# Designing a minibinder against Ivy

A phenylalanine in a loop, with a tyrosine nearby, gives this site its aromatic character. The target is the inhibitor of lysozyme (Ivy) from an unclassified Novosphingobium, possibly a single domain of it, and the binder is a 64-residue helical miniprotein. All structures and outcomes here are computed predictions, and none is measured in an experiment.

Target sequence: MIATRIAVTALTFLASAAALAAPPAKAPPVEAYVGKYPFDKVDGVSFLDHPAVRAAVTRAVSDPKARAWLLDAKGSPFPQVKRENAELVVIGCQQHACDRRNWAIYFNPASNRTRVCYSATGAQSRWYNGRGGSRVLAGSCPS

Starting binder: MDRFRRFLSELERAESDREMERVYERYLRRVRASRGGDGFSEADLAPIFRYFLRQLRRRLRAAA

A model of the two together, with the target as the first chain:
């Protein structure tokens, strides 16, 4: 005696979004810094400590002295982060030497690439194009 | 936050060369009185001021 049960069960799969909150250690979108000072923290992270910004500066700045100085935040940023075209612009200088040691970062959040200007003397500045090259111009970075 | 942040905010808001010069001179007097008060020397303030003045002049030309 074979009892065949044919049950047509409409299975409704509700995919539960179990992970609605990101871990608190994750960095915000870099656009969140626009209108804030570069030393202000968003979700505990400043612009210069942002992992995407640090990675981009590391790739763009081939001179190890300039790279180490920029990443160690020896300078003091001073304007609010501004959007200029597709780039976020941050500018700073070294306290007690702002006319000599200064820098600018032009970070593109769509590509995670950056142009960087660094001056150790104020008489000349080196502009890193973010694609492995650089050039020297007269004068300081735009500060 | 601090006096330096207020100074920066005033430079950002300035709408004329004269207003920006007044902001700069006021803060410069404070730095002189406090021997470098907020971690910046008098010599540091000139390039900071020139940056903001240049940005203001760009905005004024773009608005013309």
């Amino acid at each position: 005696m074979i009892a065949t049960r044919i049950a047509v069960t409409a299975l409704t799969f509700l995919a539960s979004a179990a992970a609605l909150a990101a871990p608190p250690a994750k960095a915000p979108p870099v656009e969140a810094y626009v209108g804030k000072y570069p030393f202000d923290k968003v979700d505990g992270v400043s612009f210069l400590d942002h992992p995407a910004v640090r990675a981009a500066v590391t790739r763009a700045v081939s001179d190890p002295k300039a790279r180490a100085w920029l990443l160690d935040a020896k300078g003091s940023p001073f304007p609010q982060v501004k959007r200029e075209n597709a780039e976020l612009v941050v500018i700073g200088c070294q306290q007690h030497a702002c006319d000599r040691r200064n820098w600018a970062i032009y970070f593109n959040p769509a590509s995670n690439r950056t142009r960087v200007c660094y001056s150790a003397t104020g008489a000349q500045s080196r502009w890193y194009n973010g694609r492995g090259g650089s050039r020297v111009l007269a004068g300081s970075c735009p500060s | 936050m601090d006096r330096f942040r207020r100074f920066l905010s005033e430079l950002e808001r300035a709408e004329s060369d004269r207003e920006m010069e007044r902001v700069y001179e006021r803060y410069l007097r404070r730095v002189r009185a406090s021997r470098g008060g907020d971690g910046f020397s008098e010599a540091d303030l000139a390039p900071i001021f020139r940056y903001f003045l240049r940005q203001l002049r760009r905005r004024l030309r773009a608005a013309a």

That phenylalanine is target F78, initially surrounded by binder F4 and L8 from helix 1 and I48, Y51 and F52 from helix 3. Helix 1 also meets target Y37, while helix 3 and the loop before it lie along target Q95 to D99. Each round makes one or more swaps in the parent, the best design so far.

## Helix 1 and the aromatic patch

Round 1. What does L8→E do in binder helix 1?

Result: It is predicted to destabilize the complex severely and is dropped. Leucine rests against target Y37 and F78, whereas the variant cannot be placed reliably. A likely reason is the cost of pulling a negative charge out of water and setting it against aromatic rings.

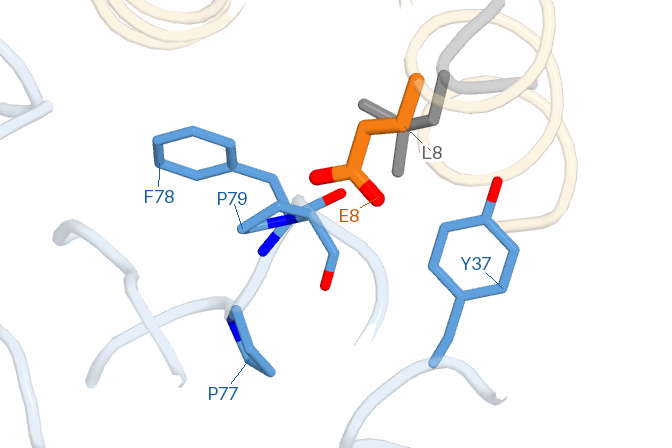
L8→E is laid onto the parent's pose, with the old side chain gray, the new one orange, and target Y37, P77, F78 and P79 blue. Each close-up shows one of several predicted models, with close polar atoms joined by dashes; the discussion ignores those that don't recur across predictions.

## The target loop around H96

Round 2. How does the binder fare with M1→W at its N-terminus and D44→S in helix 3?

Result: It ranks lower, so the parent stays. Binder M1 has no lasting target contact, but D44 hydrogen-bonds to the backbone of target H96, A97 and C98. The variant has no dependable pose. Short, neutral serine probably cannot replace that network, though the tryptophan may share the blame.

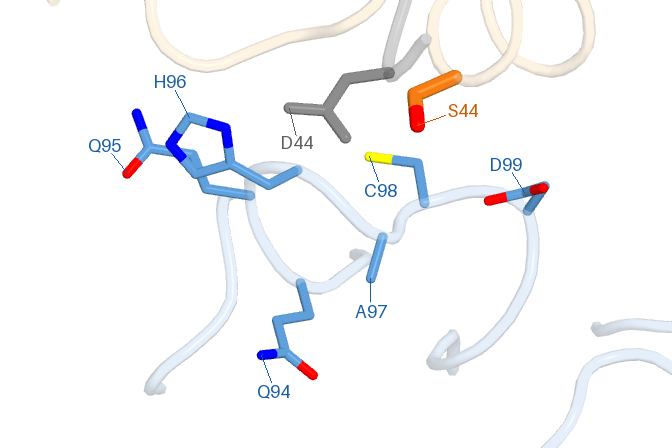
D44→S is shown beside target Q94 through D99.

Round 3. What follows from G39→P in the binder loop and P47→F in helix 3?

Result: The predicted gain is large, and both swaps enter the parent. Binder G39 only grazes target Q95 and H96, while proline makes a backbone hydrogen bond to H96. At binder position 47, phenylalanine keeps proline's contacts with target C98 and D99 and adds F78, C93 and N102. A stiffer loop, a more regular helix and broader packing could all help, but this round cannot separate them.

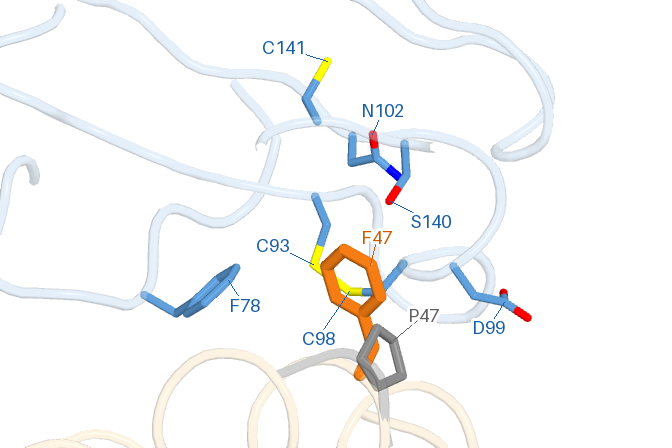
P47→F is shown among target F78, C93, C98, D99 and N102.

## Around target Y37 and F78

Round 4. How does S9→D in binder helix 1 compare with the parent?

Result: It is predicted to stabilize the complex and is carried forward. Aspartate keeps serine's backbone hydrogen bond to target Y37 and adds a further hydrogen bond to that residue. Binder L8 also gains contact with target F39. The carboxylate, a good acceptor, may seat the helix more snugly.

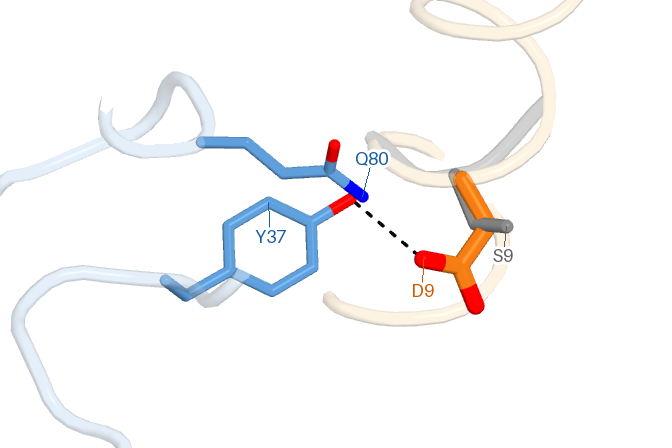
S9→D is shown with target Y37 and Q80.

Round 5. What happens with L45→V and Y51→H, both in binder helix 3?

Result: The ranking is about level, and neither is kept. Binder position 45 makes no steady target contact with either side chain. Histidine retains tyrosine's contacts with target F78, P79 and I91 but loses P142, suggesting that a smaller ring covers enough of this nonpolar surface.

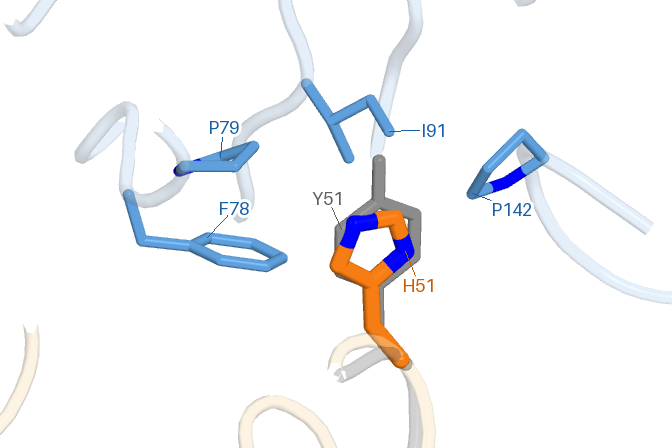
Y51→H is shown against target F78, P79, I91 and P142.

Round 6. What is the effect of L8→F in binder helix 1?

Result: Little change is predicted, so leucine stays. The ring meets target Y37 and F78 but gives up F39, which binder M1 now touches. Binder D9 adds packing against target Y37, and binder D38 gains a backbone hydrogen bond to target H96. A larger hydrophobic group seems to fit without a net benefit.

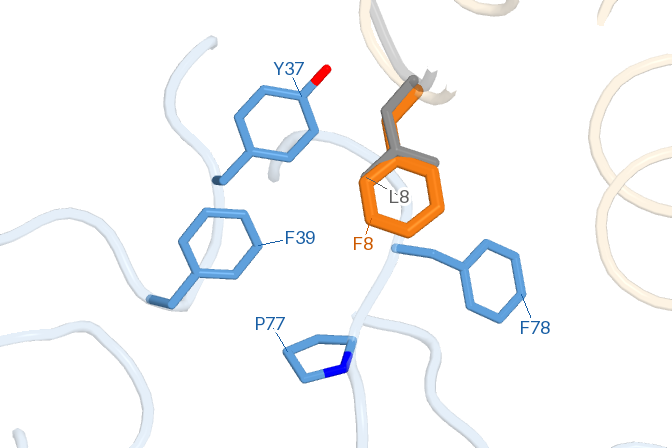
L8→F is shown near target Y37, F39, P77 and F78.

Round 7. Where does the binder rank with E12→V in helix 1 and I48→V in helix 3?

Result: It ranks lower and is set aside. Binder E12 forms a salt bridge with target K82 and a hydrogen bond to the backbone of Q80. Valine loses both, though it still touches Q80. Binder position 48 keeps its contact with target F78, while binder Y51 loses target P142. New contacts from binder F4, D38 and R54 do not compensate. The lost polar bonds are a plausible cause, but neither swap is tested alone.

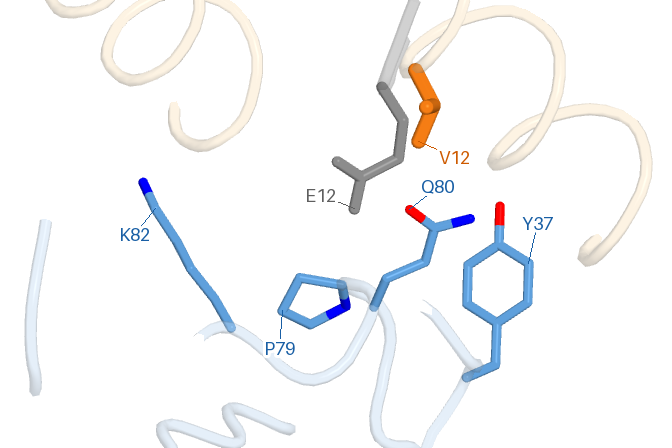
E12→V is shown with target Y37, P79, Q80 and K82.

## The binder loop and the contacting helices

Round 8. What does F40→L do in the binder loop?

Result: The calculation has no real preference, and the parent stands. Phenylalanine lies against target S76 and Q95, and leucine keeps only Q95. Elsewhere, binder R54 picks up target S143. The ring appears dispensable here.

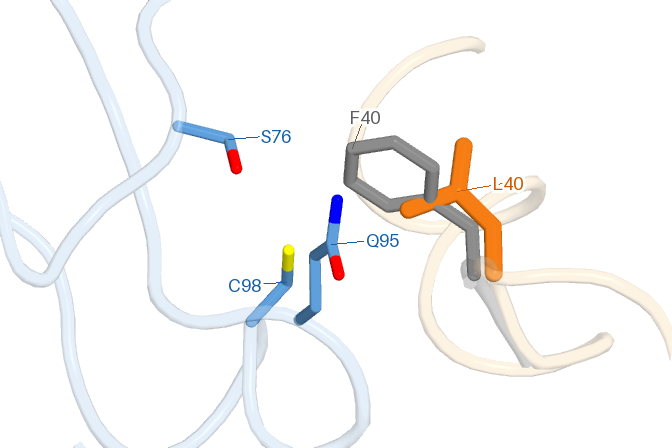
F40→L is shown beside target S76, Q95 and C98.

Round 9. How does L8→K in binder helix 1 fare?

Result: It ranks about even with the parent and is not adopted. Lysine loses target F39 but still lies against Y37 and F78, and it hydrogen-bonds to the backbone of P77. Binder F47 trades target C93 for S140 and P142, and binder D44 loses target Q95. Unlike glutamate, lysine may have enough hydrocarbon stem to mimic leucine while its charged tip finds a partner.

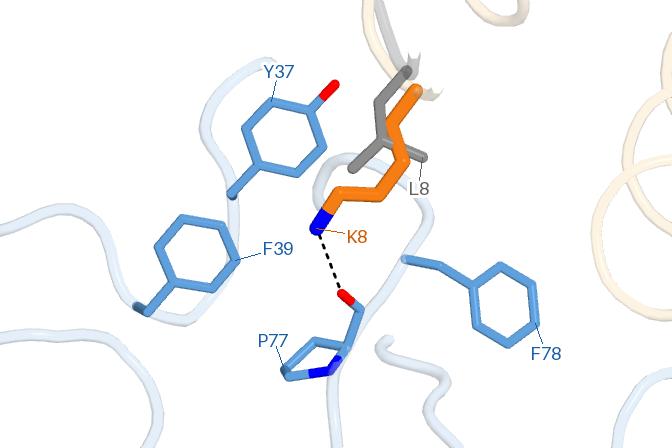
L8→K is shown among target Y37, F39, P77 and F78.

Round 10. What comes of P39→E in the binder loop?

Result: The prediction is essentially unchanged, so proline remains. Both residues make the backbone hydrogen bond to target H96, and binder F47 gains target P142. A main-chain bond can survive a change of side chain, and proline's rigidity seems unnecessary for this one.

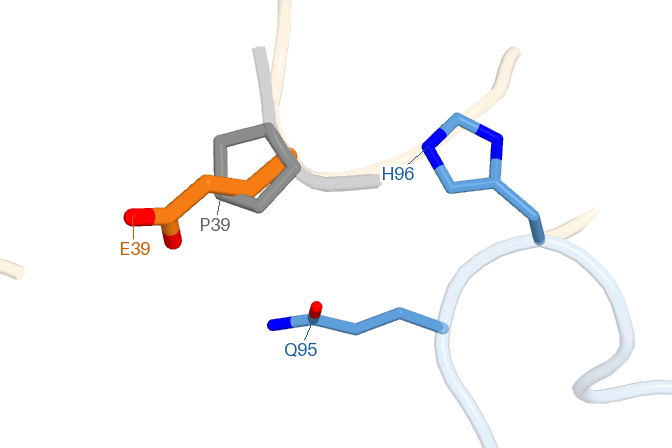
P39→E is shown next to target Q95 and H96.

Round 11. How does the calculation treat R58→A in binder helix 3?

Result: The swap is roughly neutral and is left out. Neither arginine nor alanine holds a steady contact with the target, which probably explains why removing the long, charged side chain matters so little.

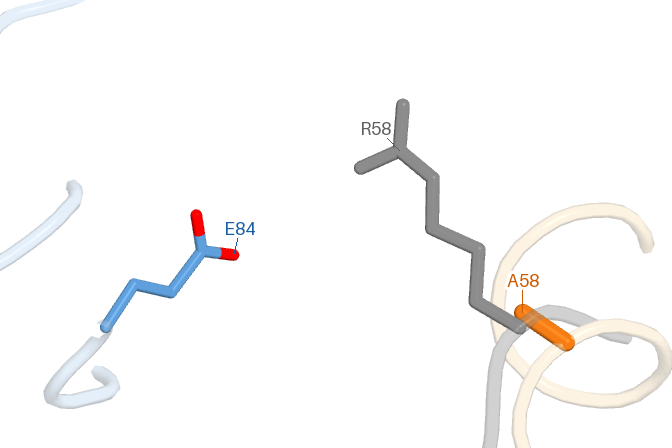
R58→A is shown with target E84.

Round 12. What happens with L8→V in binder helix 1?

Result: This is a predicted loss, and leucine is retained. Valine touches target Y37 and F78 but not F39, while binder F4 settles against target F78. Losing F39 cannot be the whole explanation, since phenylalanine and lysine lose it too. Valine's short, β-branched side chain may fill the space less well, and it generally suits helices less.

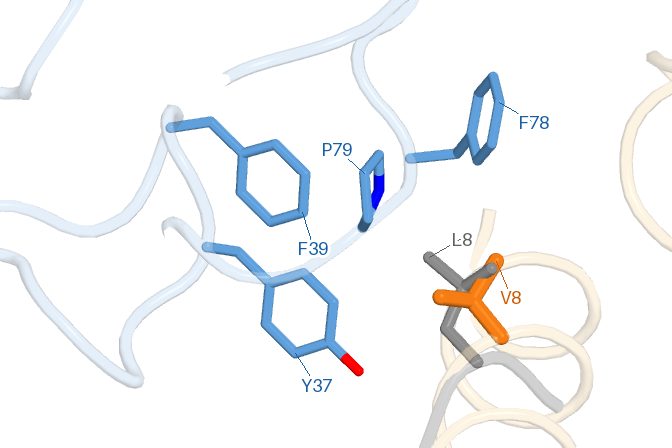
L8→V is shown against target Y37, F39, F78 and P79.

Round 13. What do P39→Y in the binder loop and D44→L in helix 3 do together?

Result: The pair is disfavored by the calculation and discarded. Tyrosine loses the backbone bond to target H96 and only brushes Q95. Leucine touches target S76 and C98 but cannot make aspartate's hydrogen bonds. Binder F40 loses target S76 and Q95, and binder F47 loses target D99, although binder M1 and F4 reach target F39. As in round 2, removing binder D44 is a likely cause, but a second swap again prevents a firm conclusion.

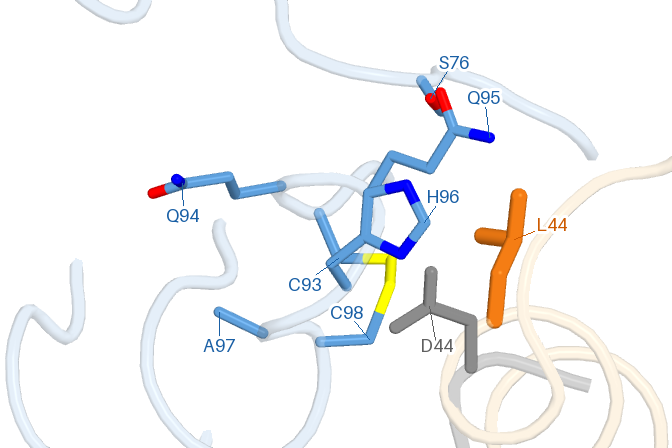
D44→L is shown with target S76 and C93 through C98.

## The helix faces on either side of target F78

Round 14. What is the effect of F4→Y in binder helix 1?

Result: The ranking hardly moves, and the parent is kept. Phenylalanine only skims target F78, whereas tyrosine hydrogen-bonds to the backbone of target P77. Binder D38 also gains a backbone bond to target H96. Such bonds may do little more than replace those made with water.

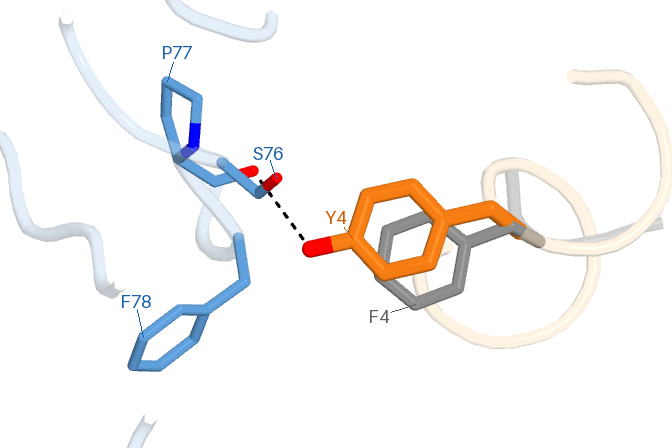
F4→Y is shown near target S76, P77 and F78.

Round 15. How does F47→K in binder helix 3 compare with the parent?

Result: The two rank about the same, so phenylalanine stays. Lysine keeps target C98 and D99, loses F78, C93 and N102, and hydrogen-bonds to S143. Among other shifts, binder R58 forms a salt bridge with target E84. New polar contacts may offset the lost packing, so the predicted gain of round 3 does not seem to require a ring here.

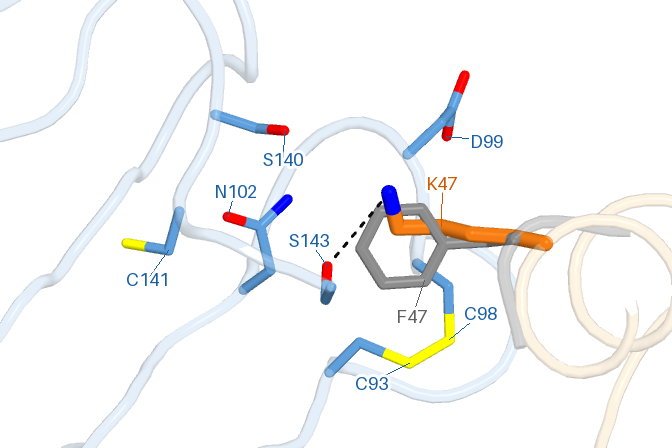
F47→K is shown among target C93, C98, D99, N102 and S143.

Round 16. What follows from combining L8→V and D9→E in binder helix 1?

Result: The predicted loss is large, and neither is kept. Valine again misses target F39, and glutamate loses aspartate's hydrogen bonds to target Y37, scarcely reaching it. Binder F4 and R5 gain target F78 and F39, respectively. Since L8→V alone costs less, D9→E appears to add to the loss, perhaps because its extra methylene misplaces the carboxylate.

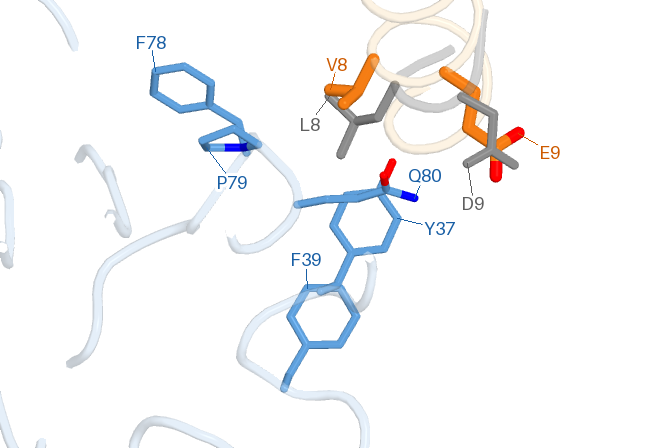
L8→V and D9→E are shown with target Y37, F39, F78, P79 and Q80.

Round 17. What does D9→V do in binder helix 1?

Result: It is predicted to destabilize the complex, so aspartate remains. Valine keeps the backbone bond to target Y37 and leans against that residue, but the additional hydrogen bond disappears. Binder F4 gains packing against target F78. Together with serine and glutamate, this suggests that the position rewards a precisely placed acceptor.

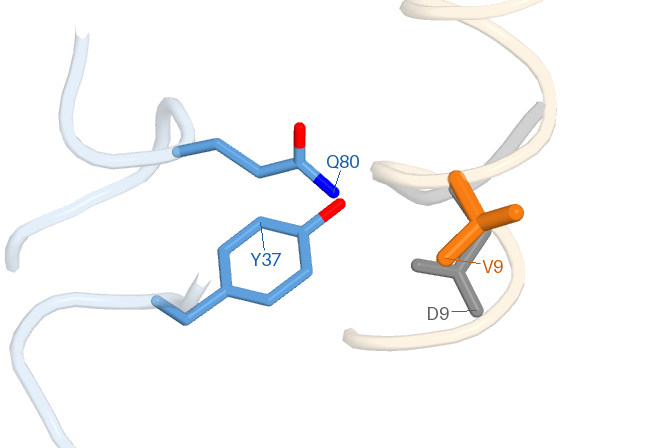
D9→V is shown beside target Y37 and Q80.

Round 18. How does Y51→W in binder helix 3 fare?

Result: There is no clear predicted change, and tyrosine stays. Tryptophan covers the same target residues, F78, P79, I91 and P142, while binder F47 adds target S140 and P142. This surface seems to accept rings of several sizes.

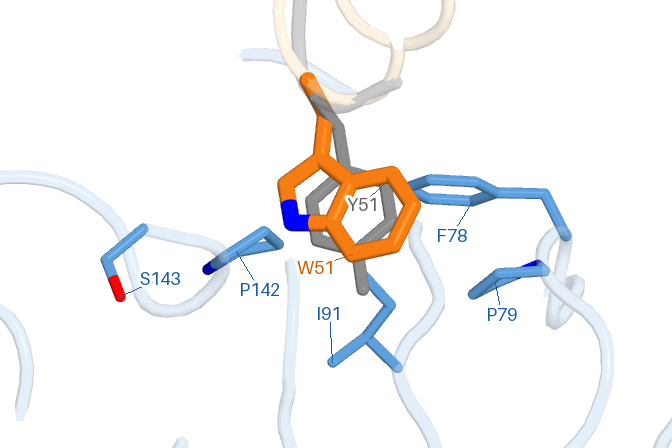
Y51→W is shown against target F78, P79, I91, P142 and S143.

## The whole interface

The best design is the one from round 4. It carries G39→P, P47→F and S9→D, ranks far higher than the start, and has a confidently predicted interface.

Final binder: MDRFRRFLDELERAESDREMERVYERYLRRVRASRGGDPFSEADLAFIFRYFLRQLRRRLRAAA

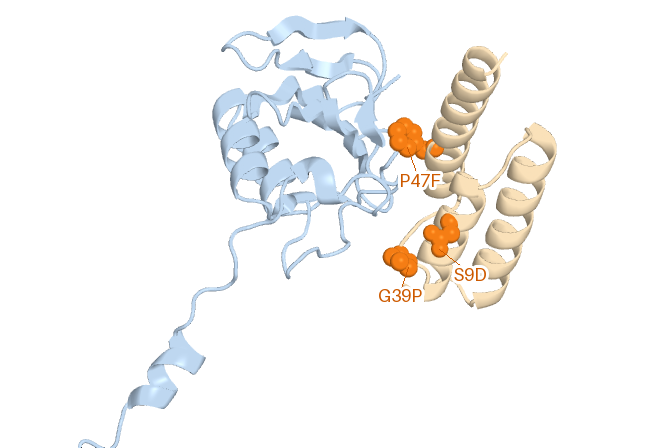
The final complex is shown with the target pale blue, the binder pale orange, and the side chains changed by S9→D, G39→P and P47→F as orange spheres.

The predictions favor a binder that surrounds target F78 with largely nonpolar side chains, here L8, F47, I48, Y51 and F52. Binder position 8 appears to need nonpolar reach, which leucine, phenylalanine and lysine all supply. Position 51 accepts tyrosine, tryptophan or histidine. P39 and F47 bring the largest predicted gain as a pair, yet glutamate at 39 or lysine at 47 serves about as well. The swaps tried at positions 4, 40 and 58 make little difference.

Around that core, the predictions favor well-placed acidic side chains: binder D9 at target Y37, binder E12 at target Q80 and K82, and binder D44 at the backbone of target H96 to C98. The evidence is direct for D9 but rests on paired swaps for E12 and D44. They disfavor glutamate or valine at binder position 8, valine and probably glutamate at 9, and designs that give up the polar bonds at 12 or 44.